Target, a Pseudomonadota enamine/imine deaminase: MSDIERSHTGTRMSQIVKHGDTIYLAGQVGTAGASVAQQTQDCLDKIDALLAEAGSDNTRILQCVIWLADMADFEEMNGVWDAWVPEGHAPARACGEAKLARPDLLVELIVTAAAK

Starting antibody Fv: VH: DVQLQESGPSLVKPSQTLSLTCSVTGDSKVLNRVSWIRKFPGNRLEYMGFVFSDGETSYNPSLKSRISITRDTSKNQYYLDLNSVTTEDTATYYCANVDIDYWGQGTLVTVSA VL: DIVLTQSPATLSVTPGNSVSLSCRASQSIMLFLHWYQQKSHESPRLLIKYALLLESGIPSRFSGSGSGTDFTLSINSVETEDFGMYFCQQSYDDHATFGGGTKLEIK

The predicted pose of the binder on its target:
């Protein structure tokens, strides 16, 4: 029987899933209709809070996938990301364009992290 | 940076409509919505409602029959109308964007005969 | 609708002592709980966002804990500038509900 822990579990998803030494976060979105910079900061704040609840932090992120509604926003998102990422601990990052669940959602971040 | 400022009458008679204006200066495009919140004399805060930048509104159900929140994008102004006021509507009224912690300074409105 | 219940309504403390303020939600709001301070004649000021994260510029004697329905704001070694009202606020839905507040006053 695998040791899987789930937190904030709804009908369709859990916000945190831990299996062994690995933490998977549900995709995080920002405040709908806000600027790309604000939505990115919202995502990063939620990730920080969810990792802290799971006993981890942003120095232990393994992979981050970033979806942008429009790749024209790449540099604005990076401005926020670069200020947040801890020196020497950048995750394996991928960034691409995707139509998000609603048109006023501009950024989504998907994080996998190591437990402490 | 963005700044919000409430303005309007400080005294309103019972049964009248309370009308307030929120003027937004600075980088107004960072605000996806403007909310109205009020603080009663007992220090209780009540969320009243908001209007999105596209004009859609959401209201506290307890106020829904009496409240209207509107905007004029050409003036960067947002308006609160609260109909049929009573002395229980005496409060300090704030316009704000709570999501990013921008608040006006508040304006005290007294409802009295 | 979501109801936030804060307790106690008033908390008297001697400066230098530590306190904890409680906020309980009527249903799970995950980590979507924020703490504000409001002093007399001032607008509310954000202290803690998403239950756990200290806002930039807020002293480290403030901290938040909890998730789901039970949340706590802790102030370690209260200072005289800390007296005033404290509110929790939820962002789980669009209605931005506030708790009834806790008044922190000098003992």
């Amino acid at each position: 029987m695998s040791d899987i822990e789930r937190s904030h579990t709804g009908t369709r998803m859990s916000q945190i899933v831990k299996h062994g030494d690995t933490i998977y976060l549900a995709g995080q979105v920002g405040t709908a209709g806000a600027s790309v910079a604000q939505q990115t900061q919202d995502c990063l704040d939620k990730i920080d809070a969810l990792l802290a609840e799971a006993g981890s932090d942003n120095t232990r992120i393994l992979q981050c996938v970033i979806w942008l509604a429009d790749m024209a926003d790449f540099e604005e998102m990076n401005g926020v990301w670069d200020a947040w990422v801890p020196e020497g601990h950048a995750p394996a990052r991928a960034c691409g364009e995707a139509k998000l669940a609603r048109p006023d959602l501009l950024v989504e971040l998907i994080v996998t992290a190591a437990a402490k | 940076d963005v700044q919000l400022q409430e303005s309007g009458p400080s005294l309103v008679k019972p049964s009248q409509t309370l009308s307030l204006t929120c003027s937004v200066t600075g980088d107004s495009k960072v605000l996806n919505r403007v909310s109205w919140i009020r603080k009663f004399p007992g220090n209780r805060l009540e969320y009243m409602g908001f209007v999105f930048s596209d004009g859609e509104t959401s209201y506290n159900p307890s106020l829904k029959s009496r409240i209207s929140i509107t905007r004029d994008t050409s003036k960067n102004q947002y308006y609160l109308d609260l109909n049929s006021v009573t002395t229980e509507d005496t409060a300090t009224y704030y316009c704000a964007n709570v999501d990013i912690d921008y608040w006006g300074q508040g304006t005290l409105v007294t409802v009295s005969a | 609708d979501i109801v936030l219940t804060q307790s106690p309504a008033t908390l008297s403390v001697t400066p230098g002592n530590s306190v904890s303020l409680s906020c309980r939600a009527s249903q799970s709001i995950m980590l979507f709980l924020h703490w504000y301070q409001q002093k007399s004649h001032e607008s509310p000021r954000l202290l803690i966002k998403y239950a756990l994260l200290l806002e930039s510029g807020i002293p480290s004697r403030f901290s938040g804990s909890g998730s789901g329905t039970d949340f706590t704001l802790s102030i370690n070694s209260v200072e005289t500038e800390d007296f005033g009202m404290y509110f929790c606020q939820q962002s789980y839905d669009d209605h931005a509900t506030f708790g009834g507040g806790t008044k922190l006053e000098i003992k």

The site centers on a target helix running through Q38, D45, K46, A49 and E53. VL covers most of it and reaches target H8 and Q15, while VH meets Q38 and the loop at G33 and A34. Numbering is sequential along each chain.

Every structure and binding outcome here is a computer prediction, with no assay behind it.

## Trial 1

Q: What do VH S53V and VL M30I do?

A: The pair outperforms the starting design in silico and becomes the parent. VL I30 rests against target H8 and Q15 as methionine did, while VH position 53 has no consistent contact either way. The stiffer isoleucine may help, but the contacts don't explain the gain.

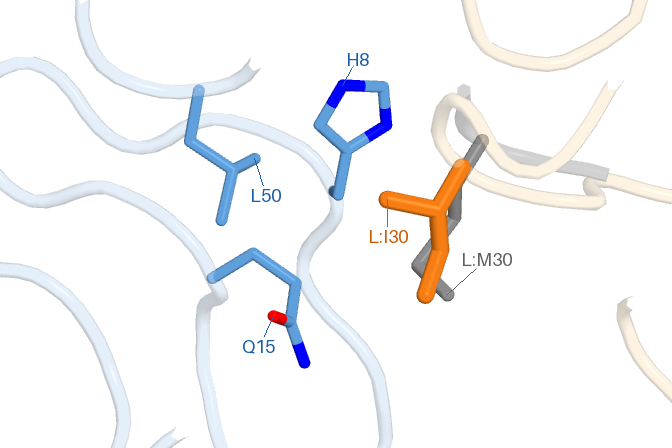
VL M30I beside target H8, Q15 and L50, with the old side chain gray, the new orange and the target blue. Only one of the repeated predictions is pictured each time, with dashes for its possible hydrogen bonds; the description keeps to bonds found in a majority of the models.

## Trial 2

Q: How do VL Y50N and L52I fare?

A: They bring a large predicted loss, with no reliable pose. In the parent, VL Y50 lies against target D45 and K46, and VL L52 against A49, A52 and E53. Asparagine may be too small to replace the ring, though isoleucine's branching could also matter.

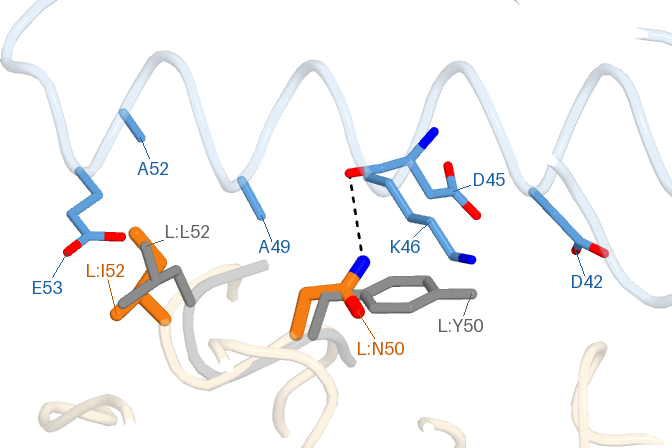
VL Y50N and L52I near target D45, K46, A49 and E53.

## Trial 3

Q: What about VH R33H with VL S28G and L52Q?

A: This variant underperforms badly in silico. VH R33 and VL S28 lose only glancing contacts, with target T31 and H8. VL Q52 trades leucine's packing for a hydrogen bond to the target A49 backbone, plausibly a poor exchange beside two alanines.

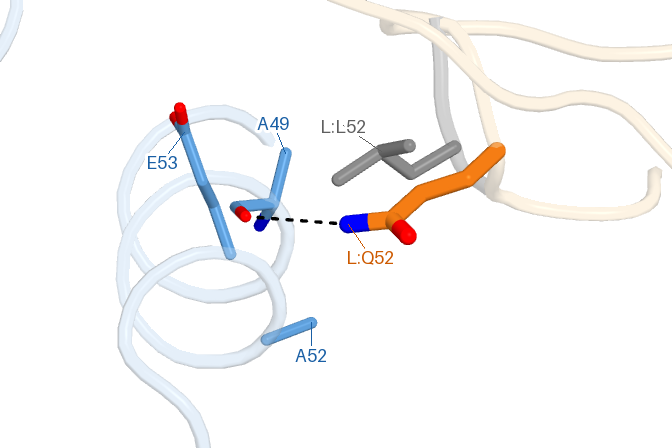
VL L52Q beside target A49, A52 and E53.

## Trial 4

Q: What follows from VH N32D, R33H and F52A?

A: A predicted gain, and all three carry forward. VH N32 only touched target A34; aspartate adds hydrogen bonds to the side chain and backbone of S35, which may explain the result. VH positions 33 and 52 stay marginal. Elsewhere, VL D94 gains a salt bridge with target R102, while VH D99 comes close to the like-charged target D42.

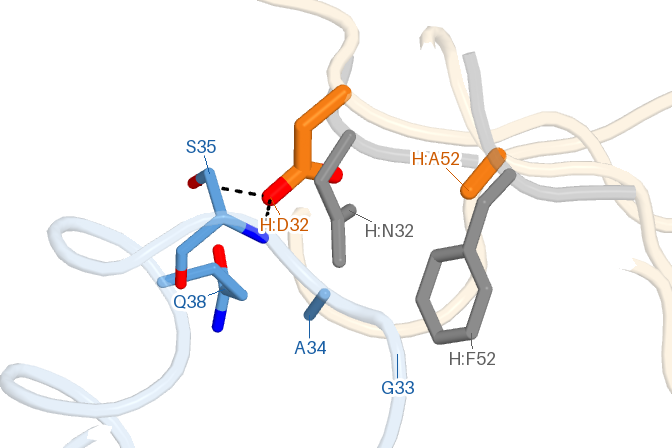
VH N32D and F52A near target G33, A34 and S35, with the old binder overlaid on the new pose.

## Trial 5

Q: How do VH I100Y and VL I30S compare with the parent?

A: They underperform in silico. VL S30 keeps target H8 but loses Q15, perhaps for lack of bulk. VH Y100 gives up a faint contact with target Q38, which VH V98 now meets.

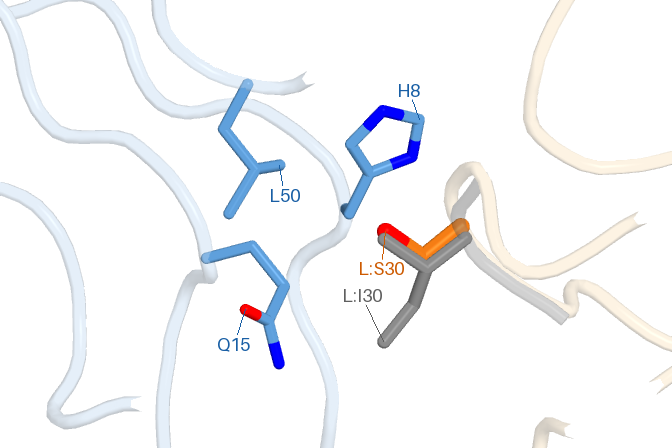
VL I30S beside target H8 and Q15.

## Trial 6

Q: And VH I100L with VL F32N?

A: The pair is predicted to be tolerated, without displacing the parent. VL N32 only grazes target K46, where phenylalanine packed, and VH L100 loses Q38. New contacts may compensate: VH D99 hydrogen-bonds to Q38 and VH V98 meets target T31, although VH E56 nears the like-charged target D104.

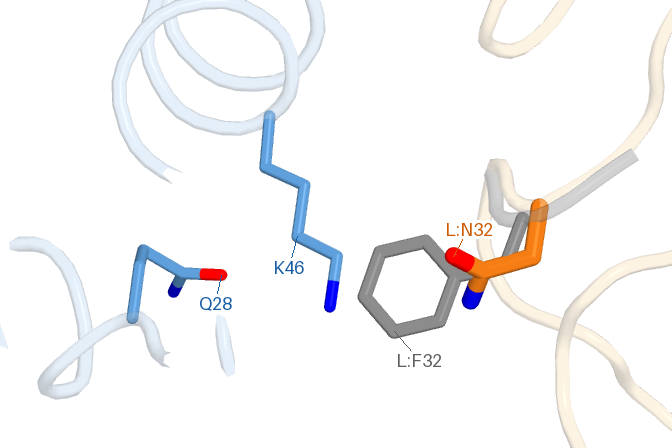
VL F32N near target Q28 and K46.

## Trial 7

Q: What happens with VH D99I plus VL Y50R and L53M?

A: The combination is predicted to be highly damaging, leaving no dependable pose. In the parent, VH D99 touches target Q38, and VL L53 covers D45, D48 and A49. Arginine in place of VL Y50 could put positive charge beside target K46, one of several possible causes.

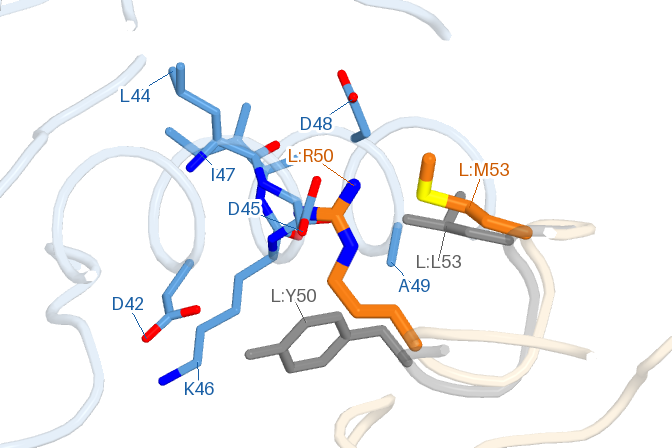
VL Y50R and L53M, overlaid on the parent's pose, near target D45, K46, D48 and A49.

## Trial 8

Q: What is the effect of VH I100H and VL K49N?

A: A large predicted loss. VH H100 gains packing and a hydrogen bond at target Q38, but the framework mutation turns VL K49's salt bridge with target D45 into a neutral hydrogen bond. That suggests the charge pair matters.

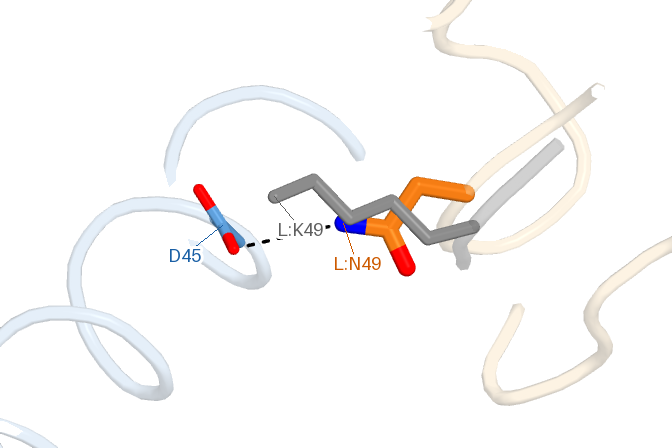
VL K49N beside target D45.

## Trial 9

Q: Where do VH H33T, VL Y50R and VL L52F lead?

A: They underperform severely in silico, and the pose is uncertain. VH H33 only brushes target A34 in the parent, so suspicion falls on the VL mutations, which alter the packing at D45, K46 and E53.

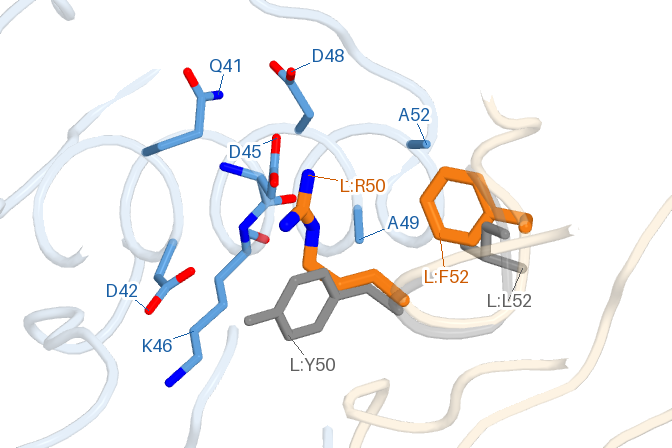
VL Y50R and L52F, overlaid on the parent's pose, near target D45, K46 and A49.

## Trial 10

Q: How does the design respond to VL I30L and F32Q?

A: With a steep predicted loss. VL L30 still meets target H8 and Q15, and VL Q32 still lies against K46, so the contacts don't account for it. Losing the ring is an incomplete explanation, since asparagine there was tolerated in trial 6.

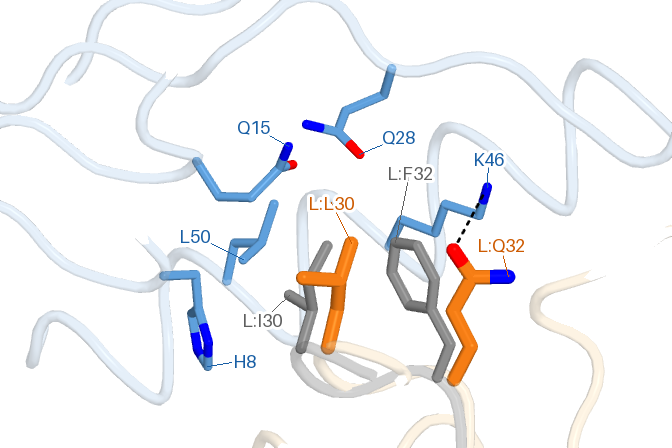
VL I30L and F32Q near target H8, Q15 and K46.

## Trial 11

Q: What comes of VH I100L with VL S28K and Y50L?

A: The set is predicted to be very damaging. VL L50 keeps target D45 and K46 and adds A49, yet the pose shifts and the VL D94 salt bridge to R102 disappears. The other two mutations shed light contacts with Q38 and H8. Leucine may seat the binder differently from a flat ring.

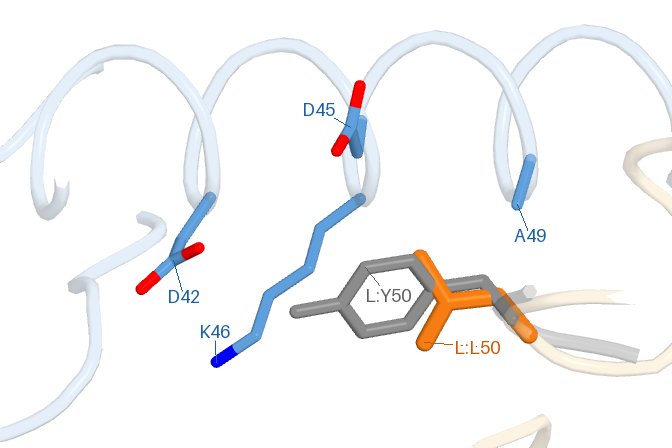
VL Y50L near target D45, K46 and A49.

## Trial 12

Q: How do VH I100V and VL L52F perform?

A: They heavily underperform the parent in silico. VH V100 still skims target Q38, which VH D32 now also touches, and VL F52 still meets E53. Phenylalanine may fit the helix less well than leucine, but the contacts offer no clear cause.

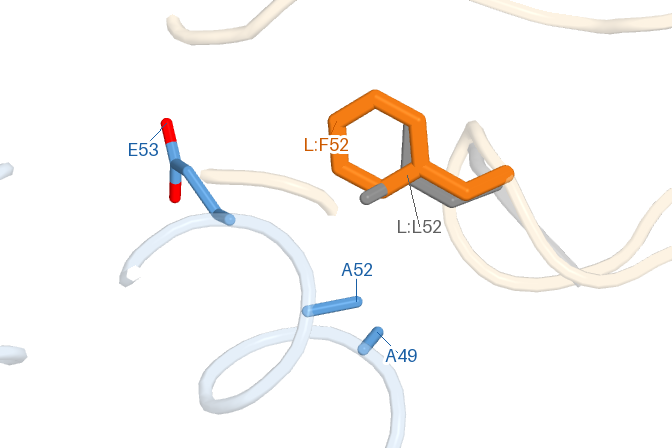
VL L52F beside target A49, A52 and E53.

## Trial 13

Q: What do VH D32S, VL I30D and VL L53E bring?

A: A large predicted loss and no credible pose. The aspartate that bonded to target S35 is gone, and two hydrophobic VL contacts become acidic. VL E53 would face target D45 and D48, where repulsion is likely.

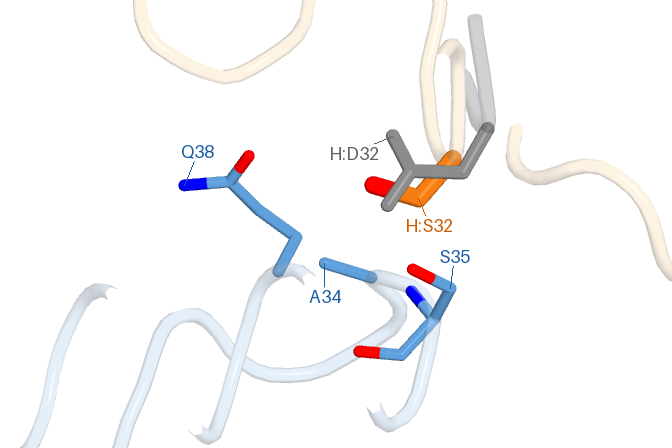
VH D32S, overlaid on the parent's pose, near target A34, S35 and Q38.

## Trial 14

Q: What about VL F32L with Y50D?

A: These are predicted to be severely damaging, and the model cannot place the binder with confidence. Both rings that lay against target K46 are removed, and the new aspartate could repel target D45.

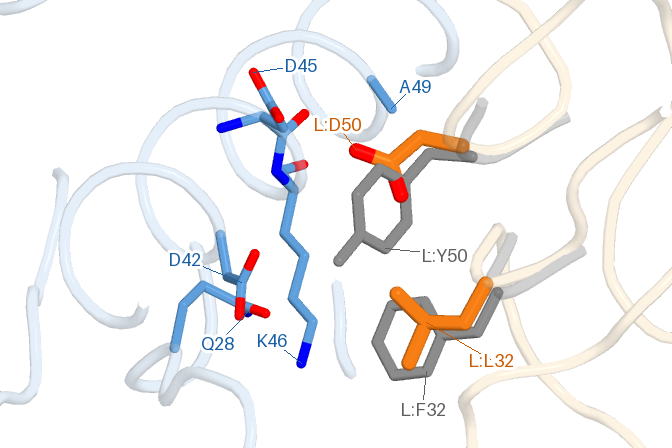
VL Y50D and F32L, overlaid on the parent's pose, near target D45 and K46.

## Trial 15

Q: How does VH D32S fare alongside VL Y50G and L52F?

A: The variant underperforms sharply in silico, with no trustworthy pose. Glycine leaves no side chain to cover target D45 and K46, serine may not reproduce the bonds to S35, and phenylalanine adds bulk near E53. Any of these could contribute.

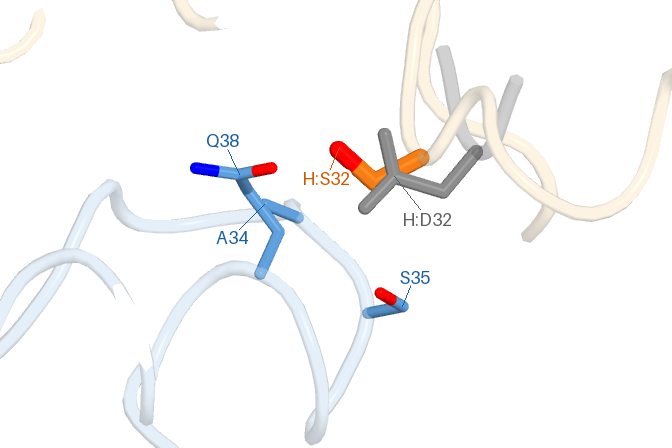
VH D32S, overlaid on the parent's pose, beside target A34 and S35.

## Trial 16

Q: What happens with VH D32E, VL I30R and VL F32Y?

A: The predicted loss is large, and the pose unresolved. All three side chains grow: glutamate may overshoot target S35, arginine may crowd H8 and Q15, and tyrosine adds a hydroxyl near K46.

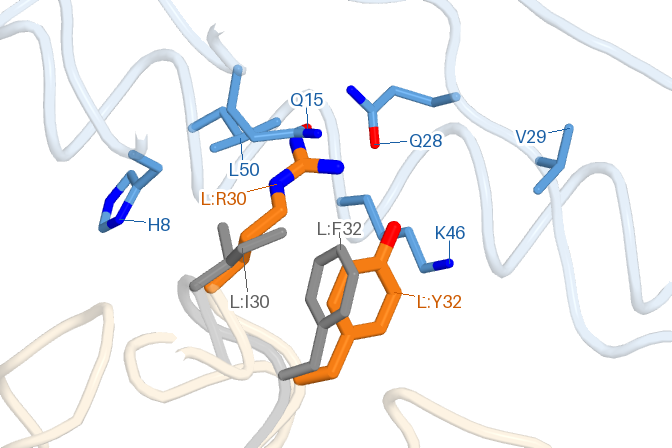
VL I30R and F32Y, overlaid on the parent's pose, near target H8, Q15 and K46.

## Trial 17

Q: What do VH H33A, VH D99N and VL E55V do?

A: Together they are predicted to be advantageous, and are kept. VH N99 stays against target Q38 and replaces a like-charge encounter with D42 by hydrogen bonds to D42 and T31. VH V98 also gains T31. VH A33 just brushes target G33, and VL position 55 has no consistent contact before or after. Relieving the repulsion is the likeliest explanation, though the mutation is not isolated.

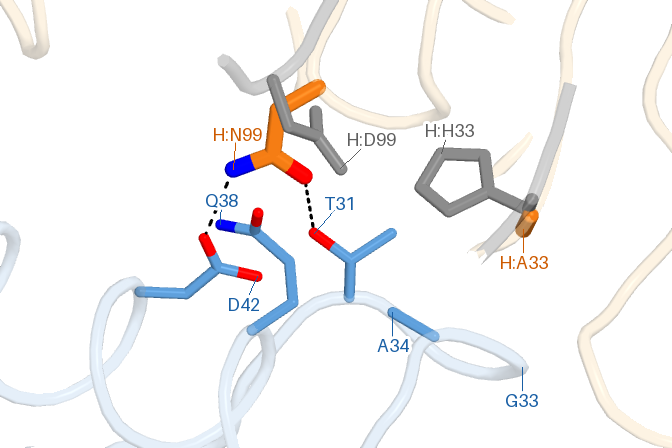
VH D99N and H33A near target T31, G33, Q38 and D42.

## The overall best

Trial 17 gives the best design, which far outperforms the start in silico and has a confidently modelled interface. It carries VH N32D, R33A, F52A, S53V and D99N, plus VL M30I and E55V.

Final sequence: VH: DVQLQESGPSLVKPSQTLSLTCSVTGDSKVLDAVSWIRKFPGNRLEYMGFVAVDGETSYNPSLKSRISITRDTSKNQYYLDLNSVTTEDTATYYCANVNIDYWGQGTLVTVSA VL: DIVLTQSPATLSVTPGNSVSLSCRASQSIILFLHWYQQKSHESPRLLIKYALLLVSGIPSRFSGSGSGTDFTLSINSVETEDFGMYFCQQSYDDHATFGGGTKLEIK

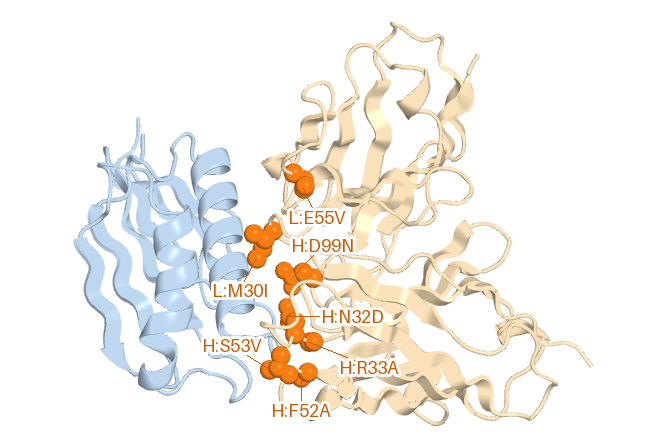
The final complex, target pale blue and binder pale orange, with side chains that differ from the start as orange spheres.

## What this target wants

Mutations always came in groups, so preferences at single positions are inferences.

Along the target helix, the predictions favor the original VL residues: positive K49 against D45, aromatic Y50 over D45 and K46, and leucines at 31, 52 and 53 covering the stretch from D45 to E53. VL S67 adds a hydrogen bond to E53. Every variant replacing VL Y50 or L52 shows a large predicted loss. At the edges, the predictions favor VL I30 against target H8 and Q15, and acidic VL D94 opposite R102. VL F32 lies on K46, though asparagine is tolerated in one pairing.

In VH, they favor neutral, hydrogen-bonding N99 at target T31 and D42, with compact A52, V53 and V98 along the T31 to S35 loop, where V53 bonds backbone to backbone with G33. VH D32 is worth keeping, although its bonds to S35 are not among the final contacts.

The changes to avoid, on these predictions, are acidic side chains facing target D42, D45 or D48, loss of the D45 salt bridge, and polar or charged replacements at VL positions 30, 52 and 53.